Side-chain edits to a helical minibinder against a Bacteroidota NadR/Ttd14 AAA domain

The site on this NadR/Ttd14 AAA domain-containing protein from Bacteroidota mixes aromatic and aliphatic side chains with charged helices and polar loops. A binder must cover the nonpolar surface without stranding the nearby charges away from water. All structures here, and all judgments of whether an edit strengthens, weakens or preserves binding, come from computation rather than measurement.

Target sequence: MRKPIRIAITGPESTAKSTLARNLASYFDGTFYPEYAREYFLNHSTDYTYHDLEQIARKQIQQYQESELGEPELVFFDTWLIITKIWFQWAYQAEPDWLEKEIDNLPIDLYLLCLPDIPWEPDPLREHGGEERLQLFAAYKAELIKRELKFVEIGGLGEQRVQNAIQAVQALLSA

Starting binder, 63 residues with two main helices: QEDLADQFIELFELYLFFAAKYRKSEDPNSPEAQKEFKETKKAFNAYMKYLLKKMKEEEEEQQ

Backbone model:
Amino acid sequence: MRKPIRIAITGPESTAKSTLARNLASYFDGTFYPEYAREYFLNHSTDYTYHDLEQIARKQIQQYQESELGEPELVFFDTWLIITKIWFQWAYQAEPDWLEKEIDNLPIDLYLLCLPDIPWEPDPLREHGGEERLQLFAAYKAELIKRELKFVEIGGLGEQRVQNAIQAVQALLSA
Amino acid sequence: QEDLADQFIELFELYLFFAAKYRKSEDPNSPEAQKEFKETKKAFNAYMKYLLKKMKEEEEEQQ
């Protein structure tokens, strides 16, 4: 039985992660799992508690487990447990006891780390949006480096960004 | 143009990062740091609540 190759698209929010993940899945005829946090907060009247993050992490694990049932060749996740773990630590300096074990037991073959080089549109929190995306990118990158996880930074705009990501996946498949 | 859900998640991410950053600053208990932290936290919370309300109102209007 062949194991699927699993790729996580990660990076700061508003770096077109979802669009990239969908385009990659279409190009490679792979399976795509969207970022559940978006669906979660849209469908739950909640104030972003520890329980909410716990539910998001559990769904991410469920998506991974579901991907094994179909035996797909390539699976693309819009974000992954590494980011959710970072959010736990930022919010609560704590996380569920099971989270680290699940990260170890559910490996990702390649992380695509999206650069915040897509233009950011200001909002009422203008002073905290533009520059902070660079700091968020650095924080996510530092975690991937710390864990010695395989990743490629994905930059560029529009079609070029998609082509850069395709090349990274093709390089993985050829290795 | 981001939709409301994307804006909410981005703001949520920034809020979490901001809180962590201030906990690790050089002098988080100084009067200046405390004022900045309180004002920024208040702005984040107010805007996140506003976005969540707008998201739910949009969902109801589509019914």

Each mutant is made from and compared with the template, the best design up to that point. Edited positions always belong to the binder.

(1) E10->P + R23->M is predicted to bind much worse, and no reliable complex emerges. In the template, E10 hydrogen-bonds to target S14 and W120, and R23 to the backbone of target W90. Neither replacement can make those bonds, and proline probably also distorts the first helix.

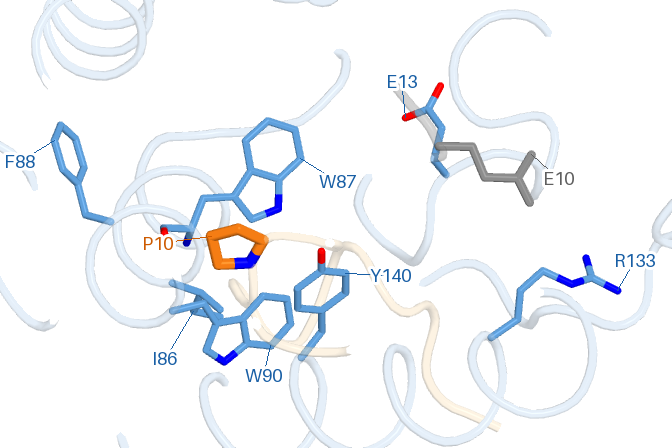
E10->P is overlaid on the template pose near target E13, W87 and R133, with the old side chain gray, the new one orange and target residues blue. Throughout, dashed lines are the polar contacts of just the one model drawn; the description keeps to bonds found in a majority of the models.

(2) With A20->P + A43->V, predicted affinity is far lower and the binder's placement uncertain. A20 rests against target W90, whereas A43 has no lasting target contact. Proline lacks the amide hydrogen that a helix needs, making it the likelier cause, though the edits are not separated.

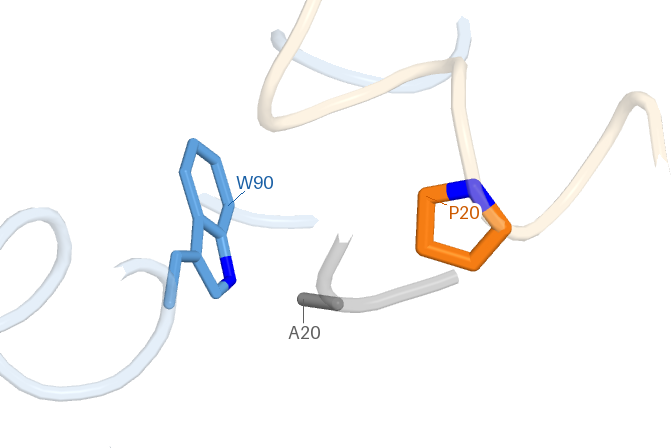
A20->P is overlaid on the template pose beside target W90.

(3) E13->Y + Y47->W is predicted to be very harmful, leaving no dependable pose. Binder E13 lies among target P12, E13, W87, L136 and Y140, hydrogen-bonding to Y140 and the backbone of target E13. A tyrosine ring plausibly fits neither the space nor these bonds. Y47 only grazes target D123 and L125.

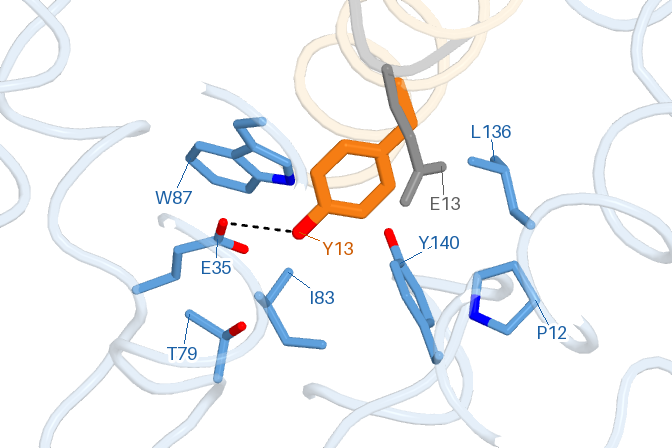
E13->Y is shown with target P12, W87, L136 and Y140.

(4) I9->Y + F17->Y + F44->W + K56->H is predicted to bind far more weakly, with no settled complex. In the template, I9 meets target E13, A37 and R38, F17 meets target W90, E132, Q135 and L136, and F44 meets target H128; K56 is peripheral. Enlarging three packed side chains together may overcrowd the interface.

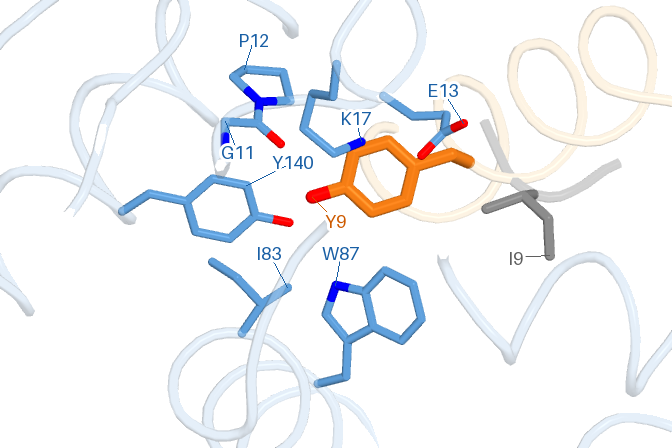
I9->Y is overlaid on the template pose near target P12, E13 and W87.

(5) Predicted affinity is much lower for E10->K + R23->V, which cannot be placed with confidence. Lysine cannot accept hydrogen bonds from target S14 and W120 as glutamate does, and valine cannot donate one to the target W90 backbone. Either loss could contribute.

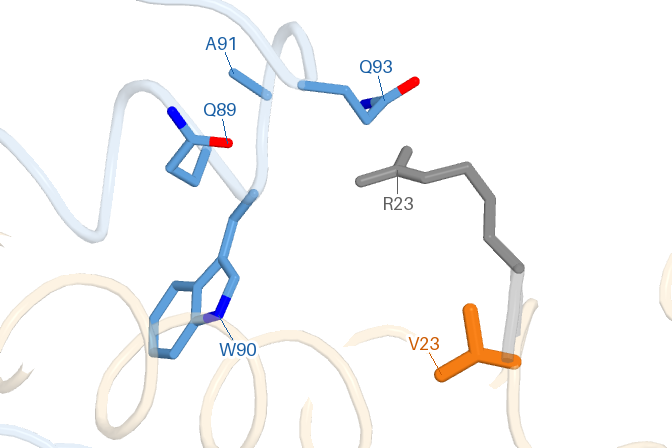
R23->V is overlaid on the template pose near target W90 and Q93.

(6) E2->Q + A5->Y + E10->T + T40->S is predicted to bind worse. Y5 gains hydrogen bonds to target E35 and the R38 backbone, but binder I9 loses target A37 and R38. T10 touches target W120 without either of glutamate's hydrogen bonds, and positions 2 and 40 lose marginal contacts. The tyrosine's new bonds may come at the expense of neighboring packing.

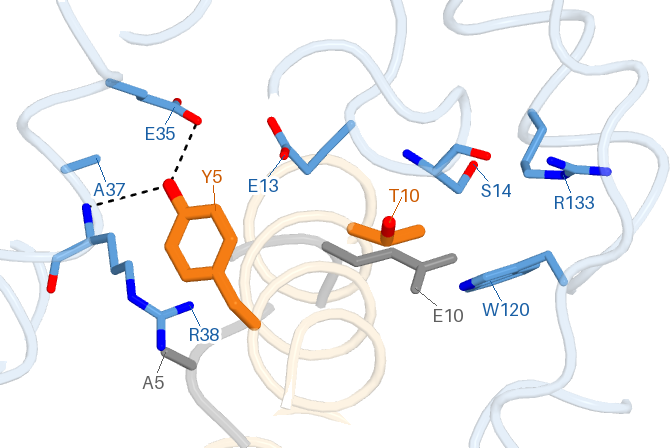
E10->T and A5->Y are shown with target S14, E35, R38 and W120.

(7) F8->I + E59->I is predicted to be harmful. I8 still touches target F41, and position 59 loses only a faint contact with target L42. The contacts explain little, although a branched side chain may cover F41 less well than a flat ring does.

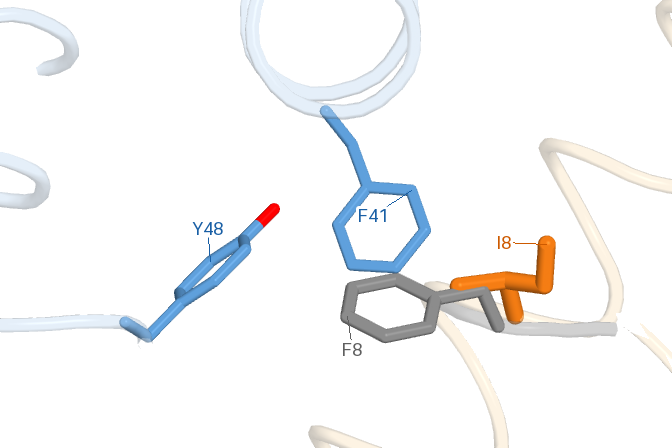
F8->I is shown with target F41 and Y48.

(8) F8->Q + E10->D + F12->K + Y15->L is predicted to bind much worse and yields no credible pose. F8 and F12 normally cover target F41, with F12 also reaching target Y48, L53 and W87. Polar replacements probably suit this hydrophobic patch poorly. The mutant also shortens the acid at position 10 and removes a ring that brushes target Y48.

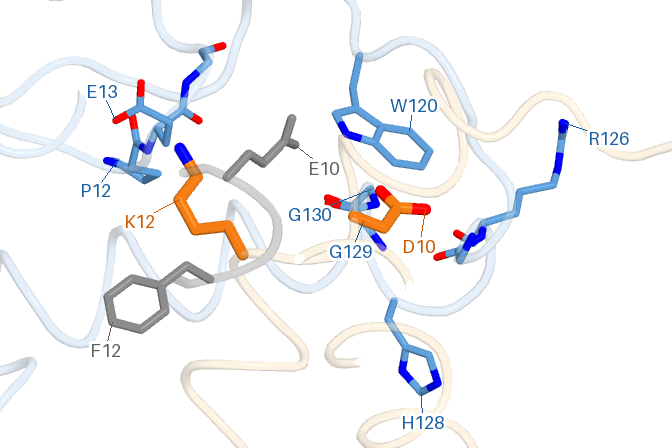
F12->K and E10->D are overlaid on the template pose, with target E13, S14, W120 and R126 drawn.

(9) I9->M + Y47->R is predicted to bind better. M9 keeps target E13, A37 and R38 and extends to target W87, as a flexible, unbranched chain can. Where tyrosine scarcely reached the target, R47 forms a salt bridge with E127, hydrogen-bonds to the P124 backbone and lies against L125. Binder E2 also replaces D3 as a partner of target R38. Either edit could account for the gain, and both enter the template.

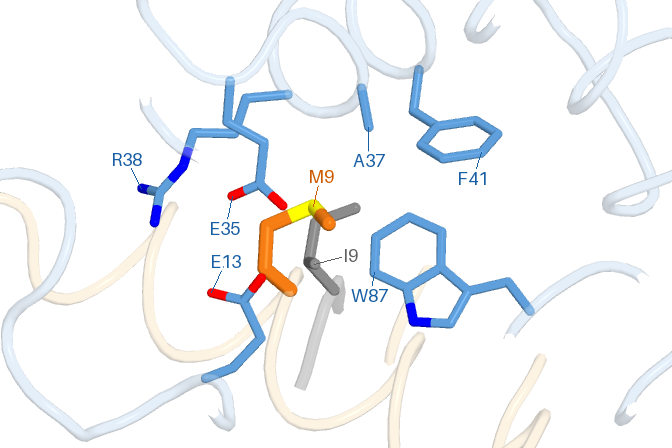
I9->M is shown with target E13, A37, R38 and W87.

(10) For E2->R + L16->A, predicted affinity is far lower. Position 2 gives up salt bridges with target R22 and R38 and brings a positive charge near target R126. A16 touches target W90 and A91 but no longer reaches W87. Repulsion and a packing gap are both plausible causes.

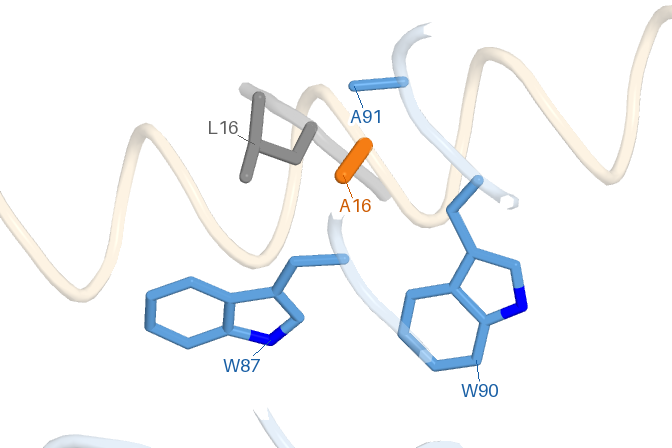
L16->A is shown with target W87, W90 and A91.

(11) D3->S + Y15->H + A19->V + L52->Q is predicted to bind more tightly. H15 adds a hydrogen bond to its packing against target Y48, and V19 reaches target A91. Q52 trades nonpolar contact with target F41 and L42 for hydrogen bonds to the F41 and H44 backbone and contact with T46. Its amide seems well suited to this exposed main chain, while S3 hardly meets the target. No edit is isolated, and all four are carried forward.

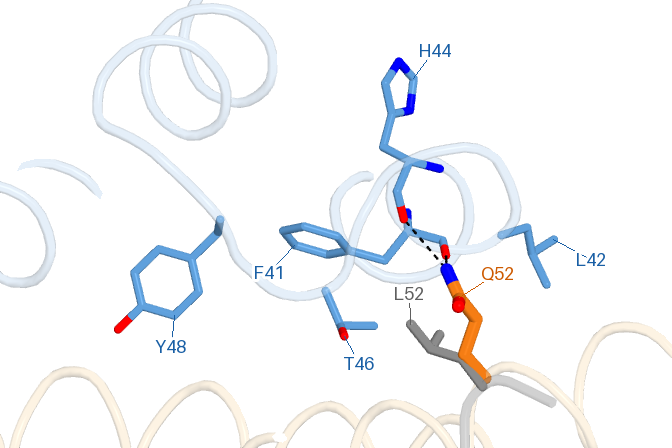
L52->Q is shown with target F41, L42, H44 and T46.

(12) F17->L + F44->I is predicted to be harmless, with binding about unchanged. L17 loses target Q135 but keeps W90, E132 and L136, suggesting that this position does not require a ring. Position 44 makes no persistent target contact before or after. The template stays as it is.

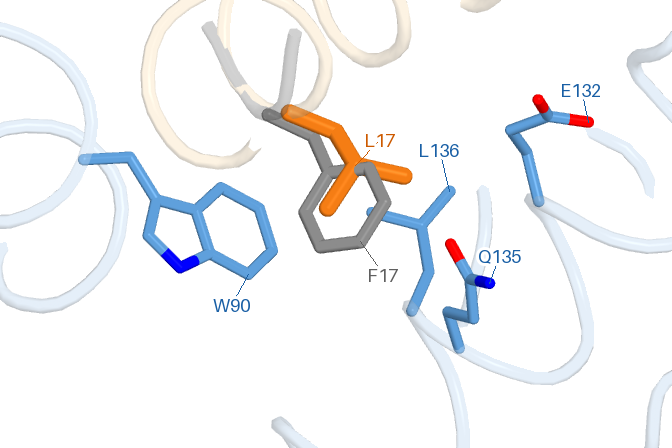
F17->L is shown with target W90, E132, Q135 and L136.

(13) Predicted affinity is higher with E10->I + N45->L. Position 10 surrenders a hydrogen bond to target W120 and a salt bridge with R126, instead packing against target E13, S14 and R126. L45 settles against target D47, binder L11 and F44 gain target L125, and binder R47 pairs with target D123. Closer packing may outweigh the lost polar bonds, which evidently are not essential. Both edits join the template.

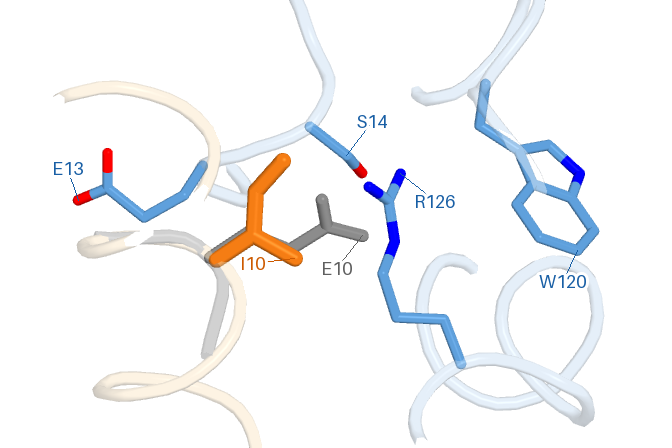
E10->I is shown with target E13, S14, W120 and R126.

(14) F8->M + F12->T + A20->K + K41->Y is predicted to bind far more weakly, and its pose is unresolved. Both rings covering target F41 are removed, and threonine is probably too short to span target Y48 and W87 as F12 does. Lysine may also crowd target W90, while binder K41 only skims target D47.

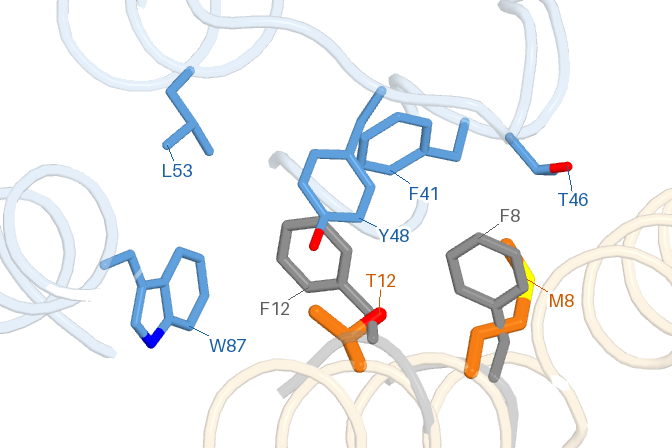
F12->T and F8->M are overlaid on the template pose with target F41, T46, Y48 and W87.

(15) R23->E + P28->K is predicted to bind about equally well. E23 stays against target Q93 but loses arginine's hydrogen bonds to it and to the target W90 backbone. A new backbone hydrogen bond between binder A20 and target W90 may compensate. Position 28 remains away from the target, and neither edit is kept.

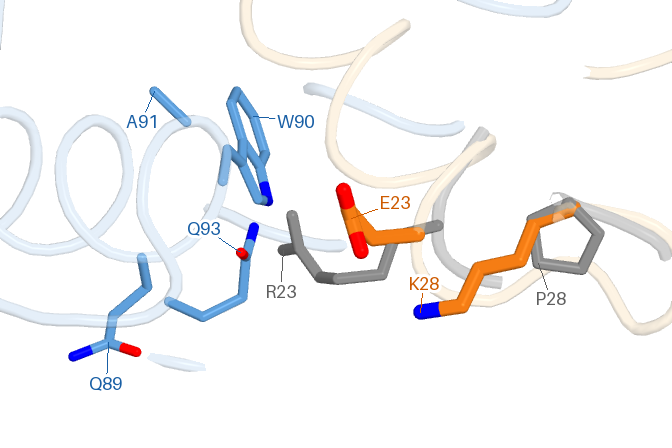
R23->E and P28->K are shown with target Q89, W90, A91 and Q93.

(16) R23->E + F44->L is predicted to bind worse. E23 again loses both hydrogen bonds and now only grazes target Q93, while L44 retains target L125. Comparison with mutant 15 suggests a cost to shrinking F44 in this template, but the poorer contact at position 23 is another possibility.

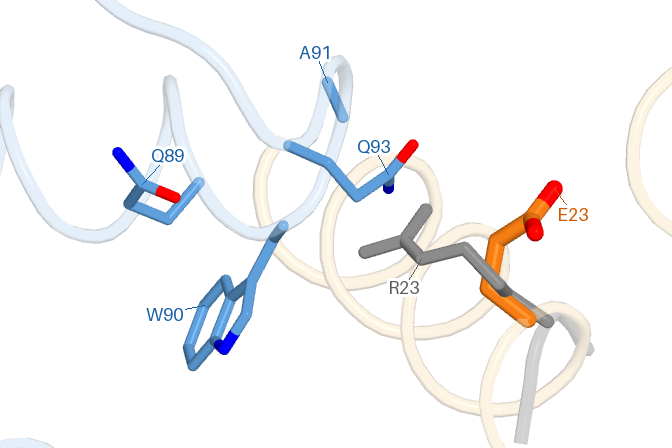
R23->E is shown with target W90, A91 and Q93.

(17) F17->V + T40->R is predicted to be harmful. R40 gains a salt bridge with target E127. V17 keeps target W90 and L136 and exchanges Q135 for E132, while binder E13 loses packing against target Y140. Valine has the same partners as leucine in mutant 12, but being shorter and less suited to a helix, it may fill the space less well.

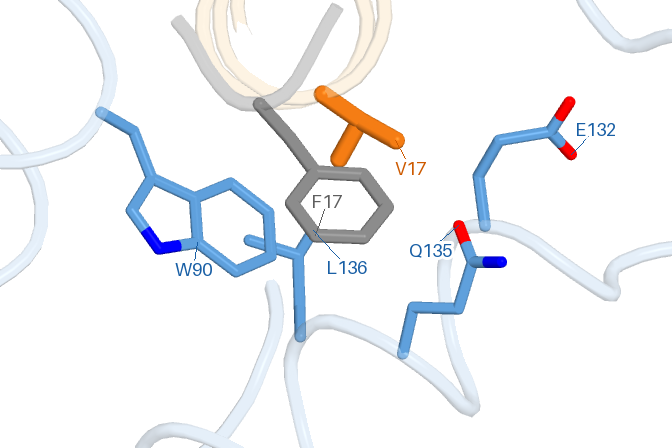
F17->V is shown with target W90, E132, Q135 and L136.

(18) With L14->K + F17->V, predicted affinity is lower. Position 14 moves from target R126 to E132 without forming a salt bridge, and V17 again loses target Q135. Binder E13 also loses its hydrogen bond to target Y140. Both F17->V mutants disturb this pairing, which points toward valine, although it is never tested alone.

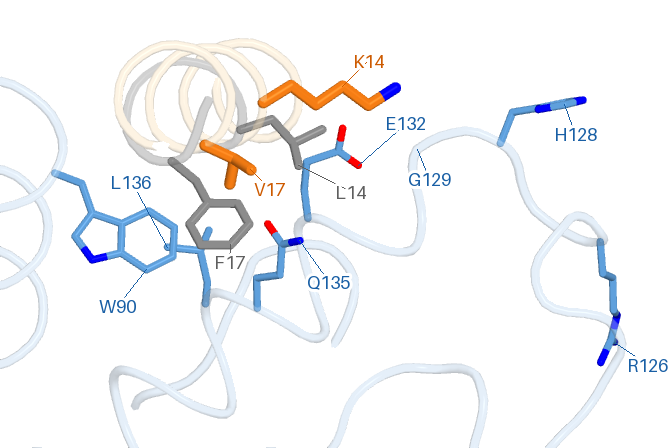
F17->V and L14->K are shown with target W90, R126, E132 and L136.

(19) E2->I + F8->K is predicted to bind much worse. I2 cannot keep the salt bridge with target R126, which binder I10 also stops touching. K8 hydrogen-bonds to the target F41 backbone but gives up packing against F41 and T46. That bond is probably poor compensation for the lost ring and charge pair.

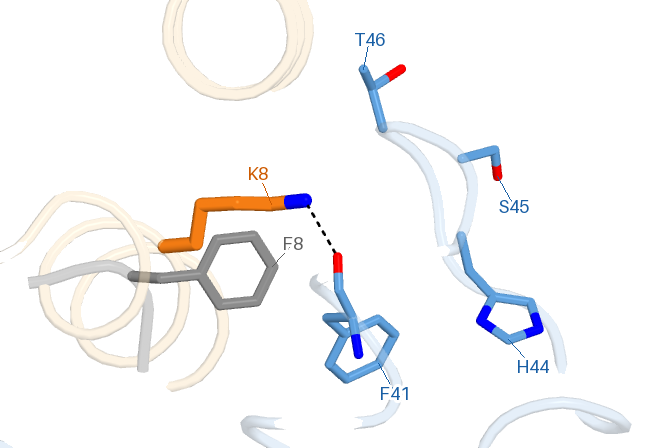
F8->K is shown with target F41, H44, S45 and T46.

The best design overall is mutant 13, which carries D3->S + I9->M + E10->I + Y15->H + A19->V + N45->L + Y47->R + L52->Q. It is predicted to bind far better than the starting binder, with a confidently modelled interface.

Final binder: QESLADQFMILFELHLFFVAKYRKSEDPNSPEAQKEFKETKKAFLARMKYLQKKMKEEEEEQQ

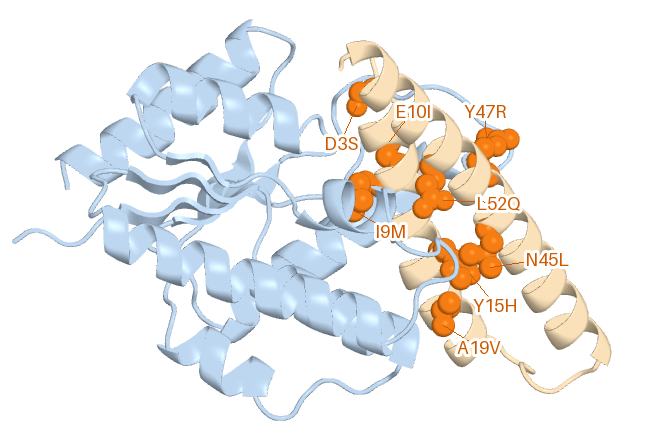
The whole final complex is shown with the target pale blue, the binder pale orange and side chains differing from the start as orange spheres.

The predictions favor a largely hydrophobic first helix, with the caveat that every mutant combines several edits. Binder F8 and F12 cover target F41, and F12 and L16 cover target Y48 and W87. Position 17 appears to need phenylalanine or leucine against target W90 and L136, with a small residue at 20 and valine accepted at 19. Methionine at 9 and isoleucine at 10 suit the surface around target E13, while binder E13 supplies hydrogen bonds to that residue's backbone and to target Y140.

Around this core, the favored design matches polar partners: binder E2 with target R126, D6 with target R38, H15 with target Y48, R47 with the acidic loop bearing target D123 and E127, and Q52 with the target F41 and H44 backbone. Binder F44 and L45 add packing, and R23 appears replaceable in some settings. The predictions argue against proline in the first helix, removing the rings at 8 and 12, bulky aromatics at 9 or 13, small side chains at 16 or 17, and losing the acid at 2. A new hydrogen bond or salt bridge does not by itself raise predicted affinity when packing is lost alongside it.